A tyrosine sits in a loop at the heart of this site, with further loops and stretches of helix around it. It belongs to our target, a carrier domain-containing protein from Micromonosporaceae, and the binder facing it is an antibody Fv.

Target sequence: MSIEVSHVLQVVLDAWERTLGIEGIHRDDNFFELGGDSITAIRMVPLISDATGADLGPMAVFDYPTPQGMAEGVVSLLESE

Starting Fv: VH: QVQLQQSGPELVRPGASVKMSCKASGYTFTSFTMHWVKQRPGQALEWIGMIQPNIDKETLNQKFRGKATLNVDKSSNTAYMQLSSLTSEDSAVYYCARIDQYHAYWGQGTTLTVSS VL: DIQMTQSPASLSASVGETVTITCRASENIDKYLTWYQQKQGKSPQLLVYNANKLAEGVPSRFSGSGSGTQFSLKINSLQPEDFGGYFCQHSYLVPLTFGGGTKLEVK

The two are predicted to dock like this:
Amino acid sequence: MSIEVSHVLQVVLDAWERTLGIEGIHRDDNFFELGGDSITAIRMVPLISDATGADLGPMAVFDYPTPQGMAEGVVSLLESE
Amino acid sequence: QVQLQQSGPELVRPGASVKMSCKASGYTFTSFTMHWVKQRPGQALEWIGMIQPNIDKETLNQKFRGKATLNVDKSSNTAYMQLSSLTSEDSAVYYCARIDQYHAYWGQGTTLTVSS
Amino acid sequence: DIQMTQSPASLSASVGETVTITCRASENIDKYLTWYQQKQGKSPQLLVYNANKLAEGVPSRFSGSGSGTQFSLKINSLQPEDFGGYFCQHSYLVPLTFGGGTKLEVK
Repeated sequence: MSIEVSHVLQVVLDAWERTLGIEGIHRDDNFFELGGDSITAIRMVPLISDATGADLGPMAVFDYPTPQGMAEGVVSLLESE
Repeated sequence: QVQLQQSGPELVRPGASVKMSCKASGYTFTSFTMHWVKQRPGQALEWIGMIQPNIDKETLNQKFRGKATLNVDKSSNTAYMQLSSLTSEDSAVYYCARIDQYHAYWGQGTTLTVSS
Repeated sequence: DIQMTQSPASLSASVGETVTITCRASENIDKYLTWYQQKQGKSPQLLVYNANKLAEGVPSRFSGSGSGTQFSLKINSLQPEDFGGYFCQHSYLVPLTFGGGTKLEVK
């Protein structure tokens, strides 16, 4: 099954906006520059995992600090499983 | 194909500084964190730190604060590490790596020899 | 910092044997343990991620197991190309830390 990065990107953007309480996040924005921290990262990872089925770990936001990078990481995981 | 091409070997004197590079290709450079790792024979590999390229933000292992400085040049997709106040303990192979939960891509390594 | 204790430091075995290498974490790292192979003079190559998931292209004779603080890499029916270095790494939090490595040599 082919998974579209653009679809996952929208899921990621929605999760980031809900977690950070802001709107208009762009694909290249940095989570920590937007005011995220380790607590908000912990809250956000389950939202993305639940919505996509990807099993993301605690380092996910450090691994992929932008919505585009996180979407690519999620797709890569789902395609490798 | 993700590739990380590191700069060539360095031979330097104690007390000097050195700057080595890691050029990335095959992926969106600013979307993924870059790591730096030190390898000496007979010792465990040491994580030096990481850099978030889109905002040029480093996070260093406490052991390397004051020793290492990490930067990027987004226009050339290149990460840099500078090591200062070199001693023989800094002689090692240094790797850049894109490491995440599912993948690890390592550069070929840069050998640094600190010699009087 | 989370300390990774790897054993054995060196291991001699013959082609066709089965070997096991272990890593112990000083704190719970859940399943976030990675195994690498490193040949002399080469960059590390990913073998196992998330404790028990084989990386793409890795032969099924490799297997990882464990969770929490105790982890193992097992190599069934050793092949000539399996001799070399092996080490673990956790990806639970910063700083990332590595096991001391195991040199697997032909007997």

Every structure and every mutation's effect here is computed, not measured. H: and L: mark the binder's heavy and light chains, target residues such as that tyrosine, Y64, carry no prefix, and numbering is sequential along each chain. Each variant is built on the current lead, initially the starting Fv.

Q: H:S31 brushes the D63 to E72 stretch, while H:D100 lies against D63 and hydrogen-bonds to Y64. With H:S31G and H:D100S, how would the binder fare against the current lead?

A: Likely worse. Serine keeps the aspartate's contacts, and glycine slips away from Q68 and E72. Such faint differences explain little.

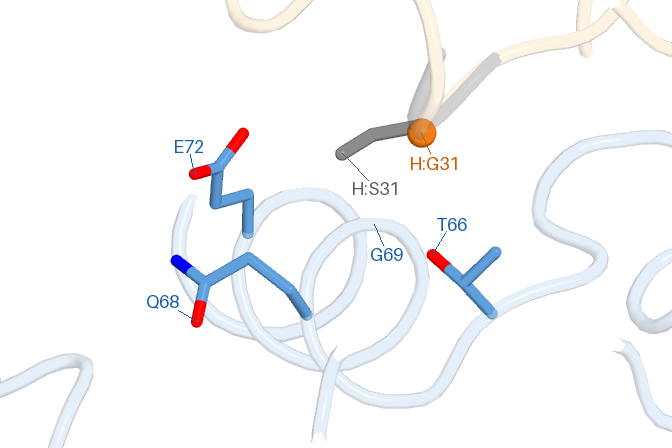
H:S31G, with the old residue in gray, the new in orange, and target T66, Q68, G69 and E72 in blue. In every panel, a dashed line is a polar contact in that particular model; the text counts only contacts that most of the models share.

Q: H:N54, in CDR-H2, hydrogen-bonds to N30 and the D28 backbone. What is the expected outcome of H:N54H?

A: Probably diminished binding. Histidine holds D28 but loses N30, suggesting that a ring suits this polar loop less well than a small amide.

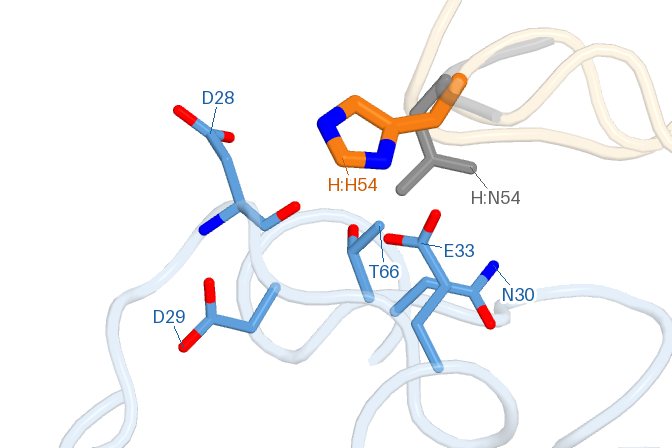
H:N54H beside target D28, N30 and T66.

Q: H:T28 grazes E72, H:F32 rests on Y64, and L:Y49 skims S80 and E81. What would you expect from H:T28K, H:F32Y and L:Y49V?

A: Expect roughly unchanged binding, so none is kept. Lysine forms a salt bridge with D28, the new tyrosine hydrogen-bonds to E72, and valine makes no lasting contact. Gains and losses may cancel.

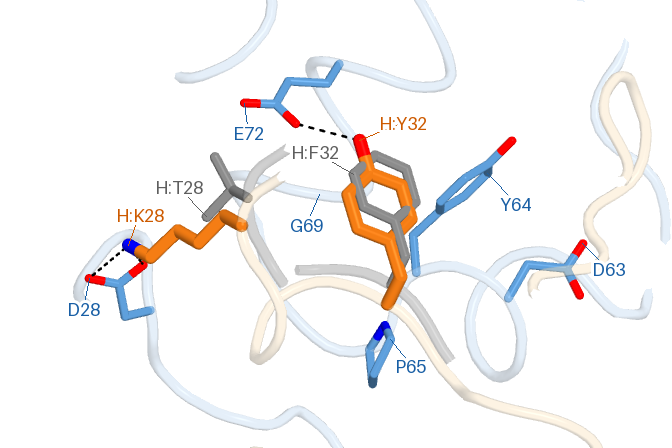
H:F32Y and H:T28K with target D28, Y64 and E72.

Q: Return to H:D100, the CDR-H3 residue against D63 and Y64. How would H:D100S fare alone?

A: Likely worse than the current lead. The local contacts survive, but H:T33 loses its backbone hydrogen bond with D63. Aspartate may help position the neighbouring loops.

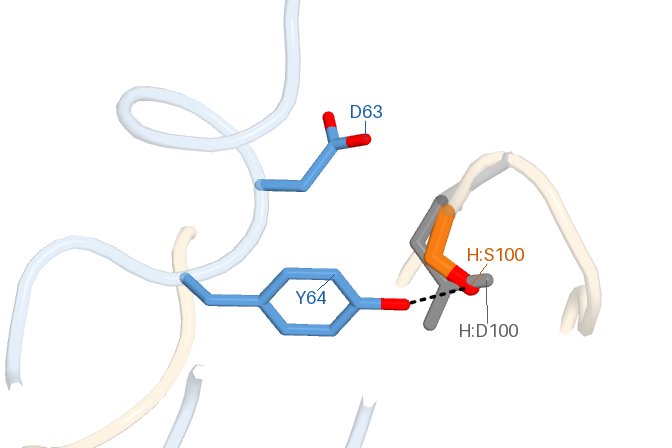
H:D100S against target D63 and Y64.

Q: H:S31 lightly meets the region around T66, L:Y32 covers G57 and P58, and L:S91 grazes M59. What outcome do you predict for H:S31D, L:Y32H and L:S91L?

A: Probably greatly diminished binding. The complex cannot be modelled reliably, so we cannot single out a culprit.

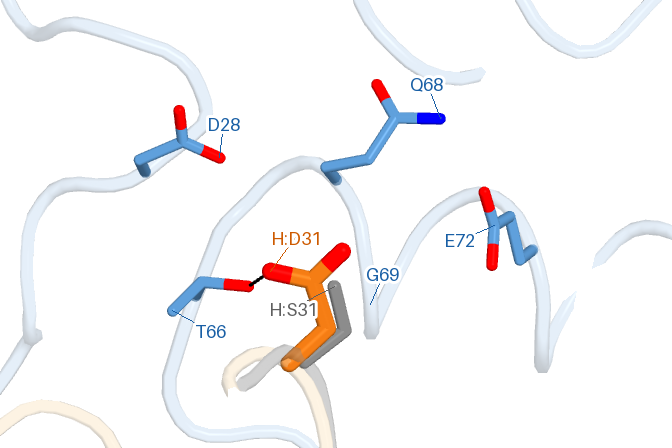
H:S31D near target T66, Q68 and E72.

Q: Recall that H:N54 bonds to D28 and N30. What would you expect from H:N54L?

A: Expect much weaker binding. No trustworthy arrangement emerges. Leucine is close to asparagine in size, but its side chain cannot hydrogen-bond, which points to the amide as the useful feature.

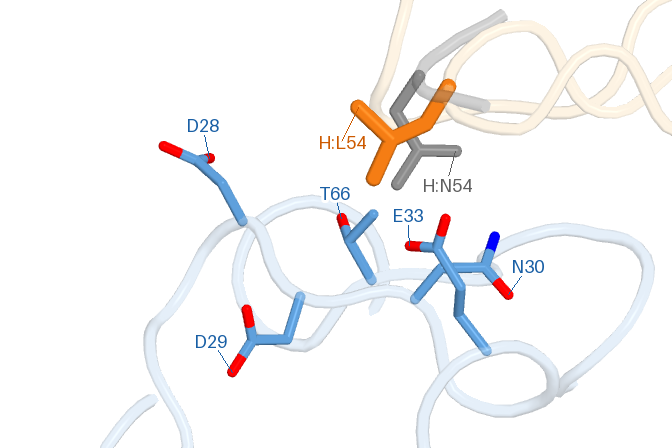
H:N54L among target D28, N30 and E33.

Q: While H:N54 holds D28 and N30, H:Q101 bonds to the backbone of D55 and G57, and H:H103 to S76. How would a variant carrying H:N54K, H:Q101K and H:H103L compare?

A: Likely worse. Those bonds vanish and the binder shifts, making new bonds to F62 and D63 but lifting H:F32 off Y64. The lost polar contacts plausibly set its orientation, though their individual shares are unknown.

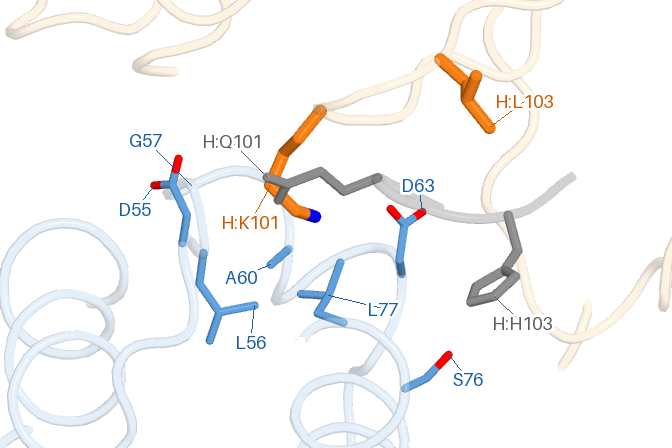
H:Q101K and H:H103L with target D55, G57 and S76.

Q: The ring of L:Y32, in CDR-L1, lies over G57 and P58. What is the expected outcome of L:Y32N?

A: Probably reduced binding. Asparagine scarcely reaches either residue. Glycine and proline offer a surface that a broad ring presumably covers better.

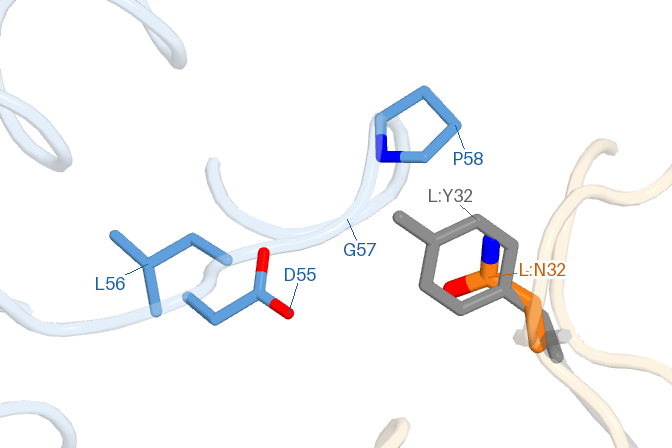
L:Y32N beside target G57 and P58.

Q: H:S31 sits loosely near T66, and H:I99 just reaches D63. What would you expect from H:S31T with H:I99L?

A: Expect weaker binding. Both replacements still touch only lightly, and H:Y102 gains packing against S76. The contacts do not account for the decline.

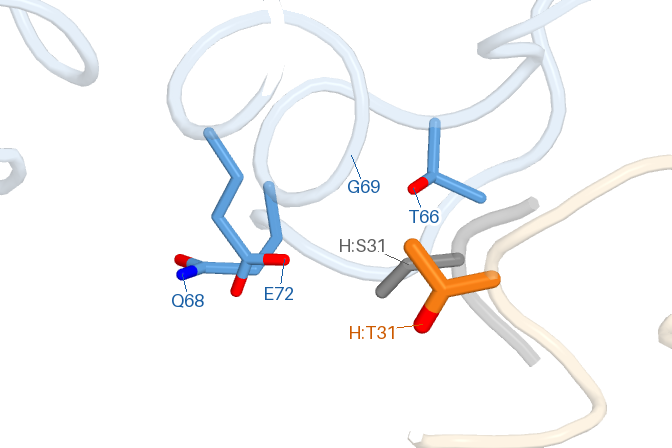
H:S31T facing target T66, Q68 and G69.

Q: Consider L:Y32 again, over G57 and P58. Were the binder to carry L:Y32D, how would it fare?

A: Likely far worse. There is no dependable structure to inspect, but aspartate removes the ring and may also repel nearby D55, which would explain why it fares worse than asparagine.

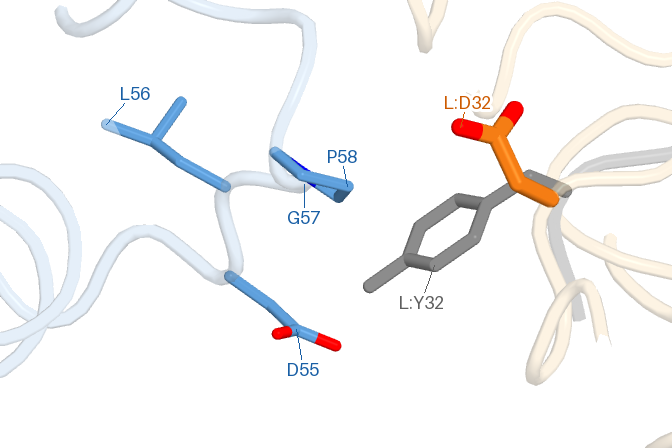
L:Y32D near target D55, G57 and P58.

Q: H:K57 has no stable target partner, H:D100 meets D63 and Y64, and H:Y102 bonds to the D55 backbone while touching L56 and L77. What should follow from H:K57R, H:D100S and H:Y102H?

A: Probably unchanged binding, so the starting Fv remains the current lead. Arginine reaches target F32, and histidine packs and hydrogen-bonds at S76 and L77. Serine keeps its contacts, while the backbone bond from H:T33 to D63 is lost. Since H:D100S alone is unfavorable, one or both companions seem to compensate.

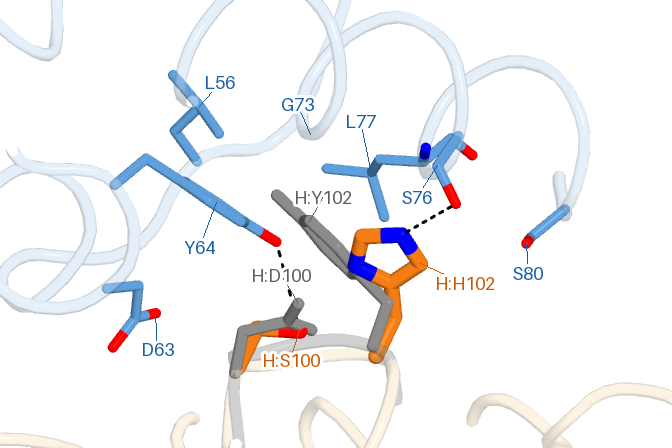
H:Y102H and H:D100S with target D63, Y64, S76 and L77.

Q: H:Q52 bonds to N30 and touches target F32 and P65, H:I55 leans on N30 and E33, and L:Y32 covers G57 and P58. What would you expect from H:Q52N, H:I55L and L:Y32F?

A: Expect much weaker binding. The binder can no longer be placed with confidence. A shorter amide, a moved branch and a missing hydroxyl each look mild, but together they apparently spoil the fit.

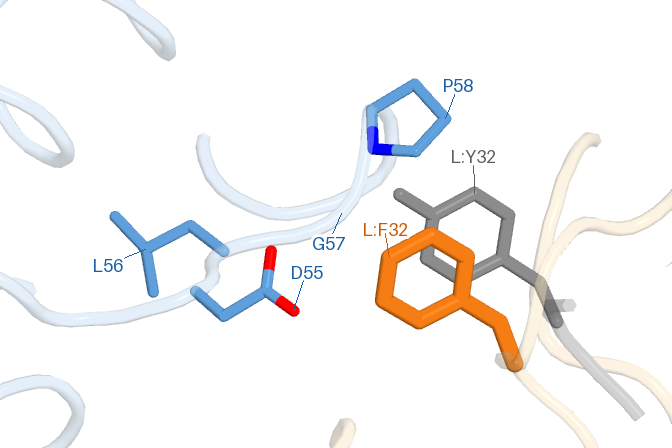
L:Y32F alongside target D55, G57 and P58.

Q: H:Y102, in CDR-H3, spans D55, L56 and L77. How would H:Y102R compare with the current lead?

A: Likely better, and it becomes the current lead. Arginine lies along S76, L77 and S80, hydrogen-bonding to S80. Meanwhile L:Y32 gains a bond to D55, L:K31 packs there too, and H:F32 reaches G69. The benefit may come from engaging the helix while the light chain takes over D55.

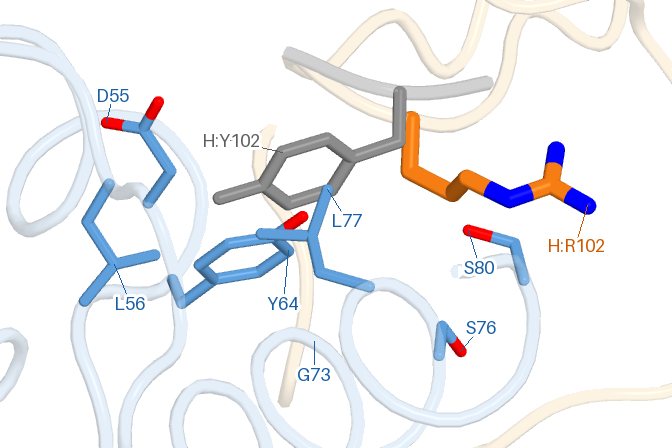
H:Y102R with target D55, S76, L77 and S80.

Q: H:S31 still only brushes the D63 to G69 stretch, and H:F32 now touches Y64, G69 and E72. What is the expected outcome of H:S31N with H:F32Y?

A: Probably greatly improved binding, and both join the current lead. Asparagine bonds to T66 and settles against Q68 and G69. Tyrosine stays on Y64 and bonds to E72, and H:Q101 gains contact with L77. The extra polar reach in CDR-H1 plausibly helps, though neither mutation is tested alone.

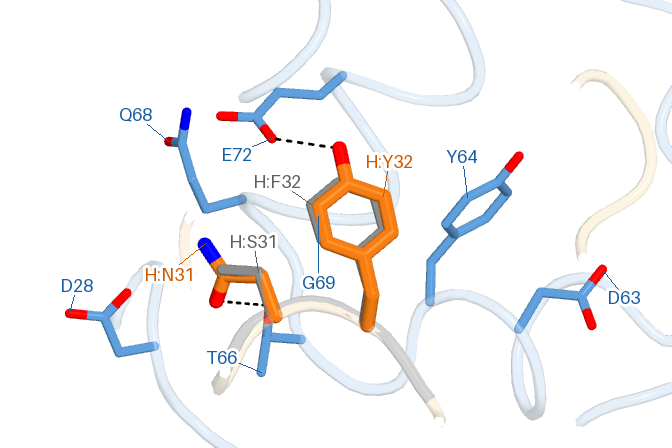
H:S31N and H:F32Y with target Y64, T66, Q68, G69 and E72.

Q: H:R102 now rests on L77 and S80, while L:S91 and L:L96 graze M59. What would you expect from H:R102I, L:S91N and L:L96V?

A: Expect stronger binding, probably, and all three are kept. Isoleucine sits against S76 and L77, while both light-chain replacements still only graze M59. H:N54 gains packing with T66 and L:V94 with F62, though L:Y32 loses touch with L56. A hydrophobic partner may suit L77, but the credit belongs to the set.

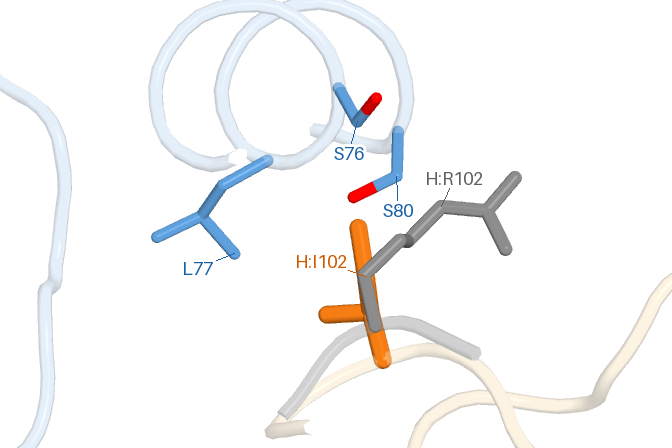
H:R102I against target S76, L77 and S80.

This variant is the best overall, predicted to bind far better than the start and with a confidently modelled interface. It carries H:S31N, H:F32Y, H:Y102I, L:S91N and L:L96V.

Final Fv: VH: QVQLQQSGPELVRPGASVKMSCKASGYTFTNYTMHWVKQRPGQALEWIGMIQPNIDKETLNQKFRGKATLNVDKSSNTAYMQLSSLTSEDSAVYYCARIDQIHAYWGQGTTLTVSS VL: DIQMTQSPASLSASVGETVTITCRASENIDKYLTWYQQKQGKSPQLLVYNANKLAEGVPSRFSGSGSGTQFSLKINSLQPEDFGGYFCQHNYLVPVTFGGGTKLEVK

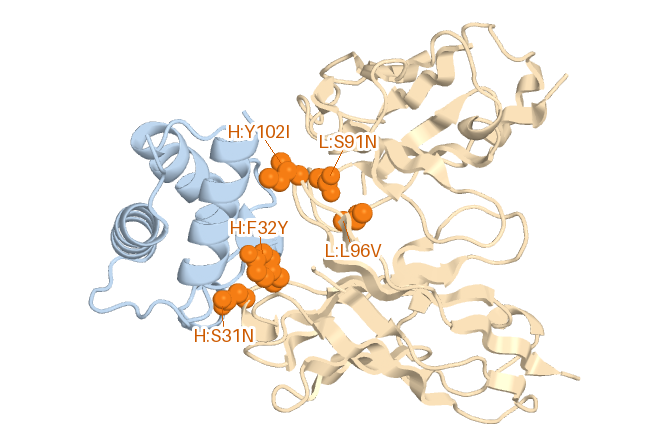
The whole final complex, with the target pale blue, the binder pale orange, and side chains that differ from the start as orange spheres.

So what does this target want? Around Y64, the predictions favor aspartate at H:100 and the pairing of H:N31 with H:Y32, which offers a ring to Y64 and hydrogen bonds to T66 and E72. They favor a small amide at H:54 for N30, and tyrosine at L:32 over G57 and P58. At H:102 they favor a side chain that lies against S76 and L77, either arginine or, alongside L:N91 and L:V96, isoleucine.

The favored design also retains backbone hydrogen bonds from H:T33 and H:Q101, the H:Q52 bond to N30, the L:K31 salt bridge to D55, and hydrophobic cover for P58, M59 and F62 from L:Y92, L:V94 and H:M50. The predictions argue against histidine or leucine at H:54, serine alone at H:100, and small polar residues at L:32, especially an acidic one. They also warn against assuming that several conservative swaps are harmless together.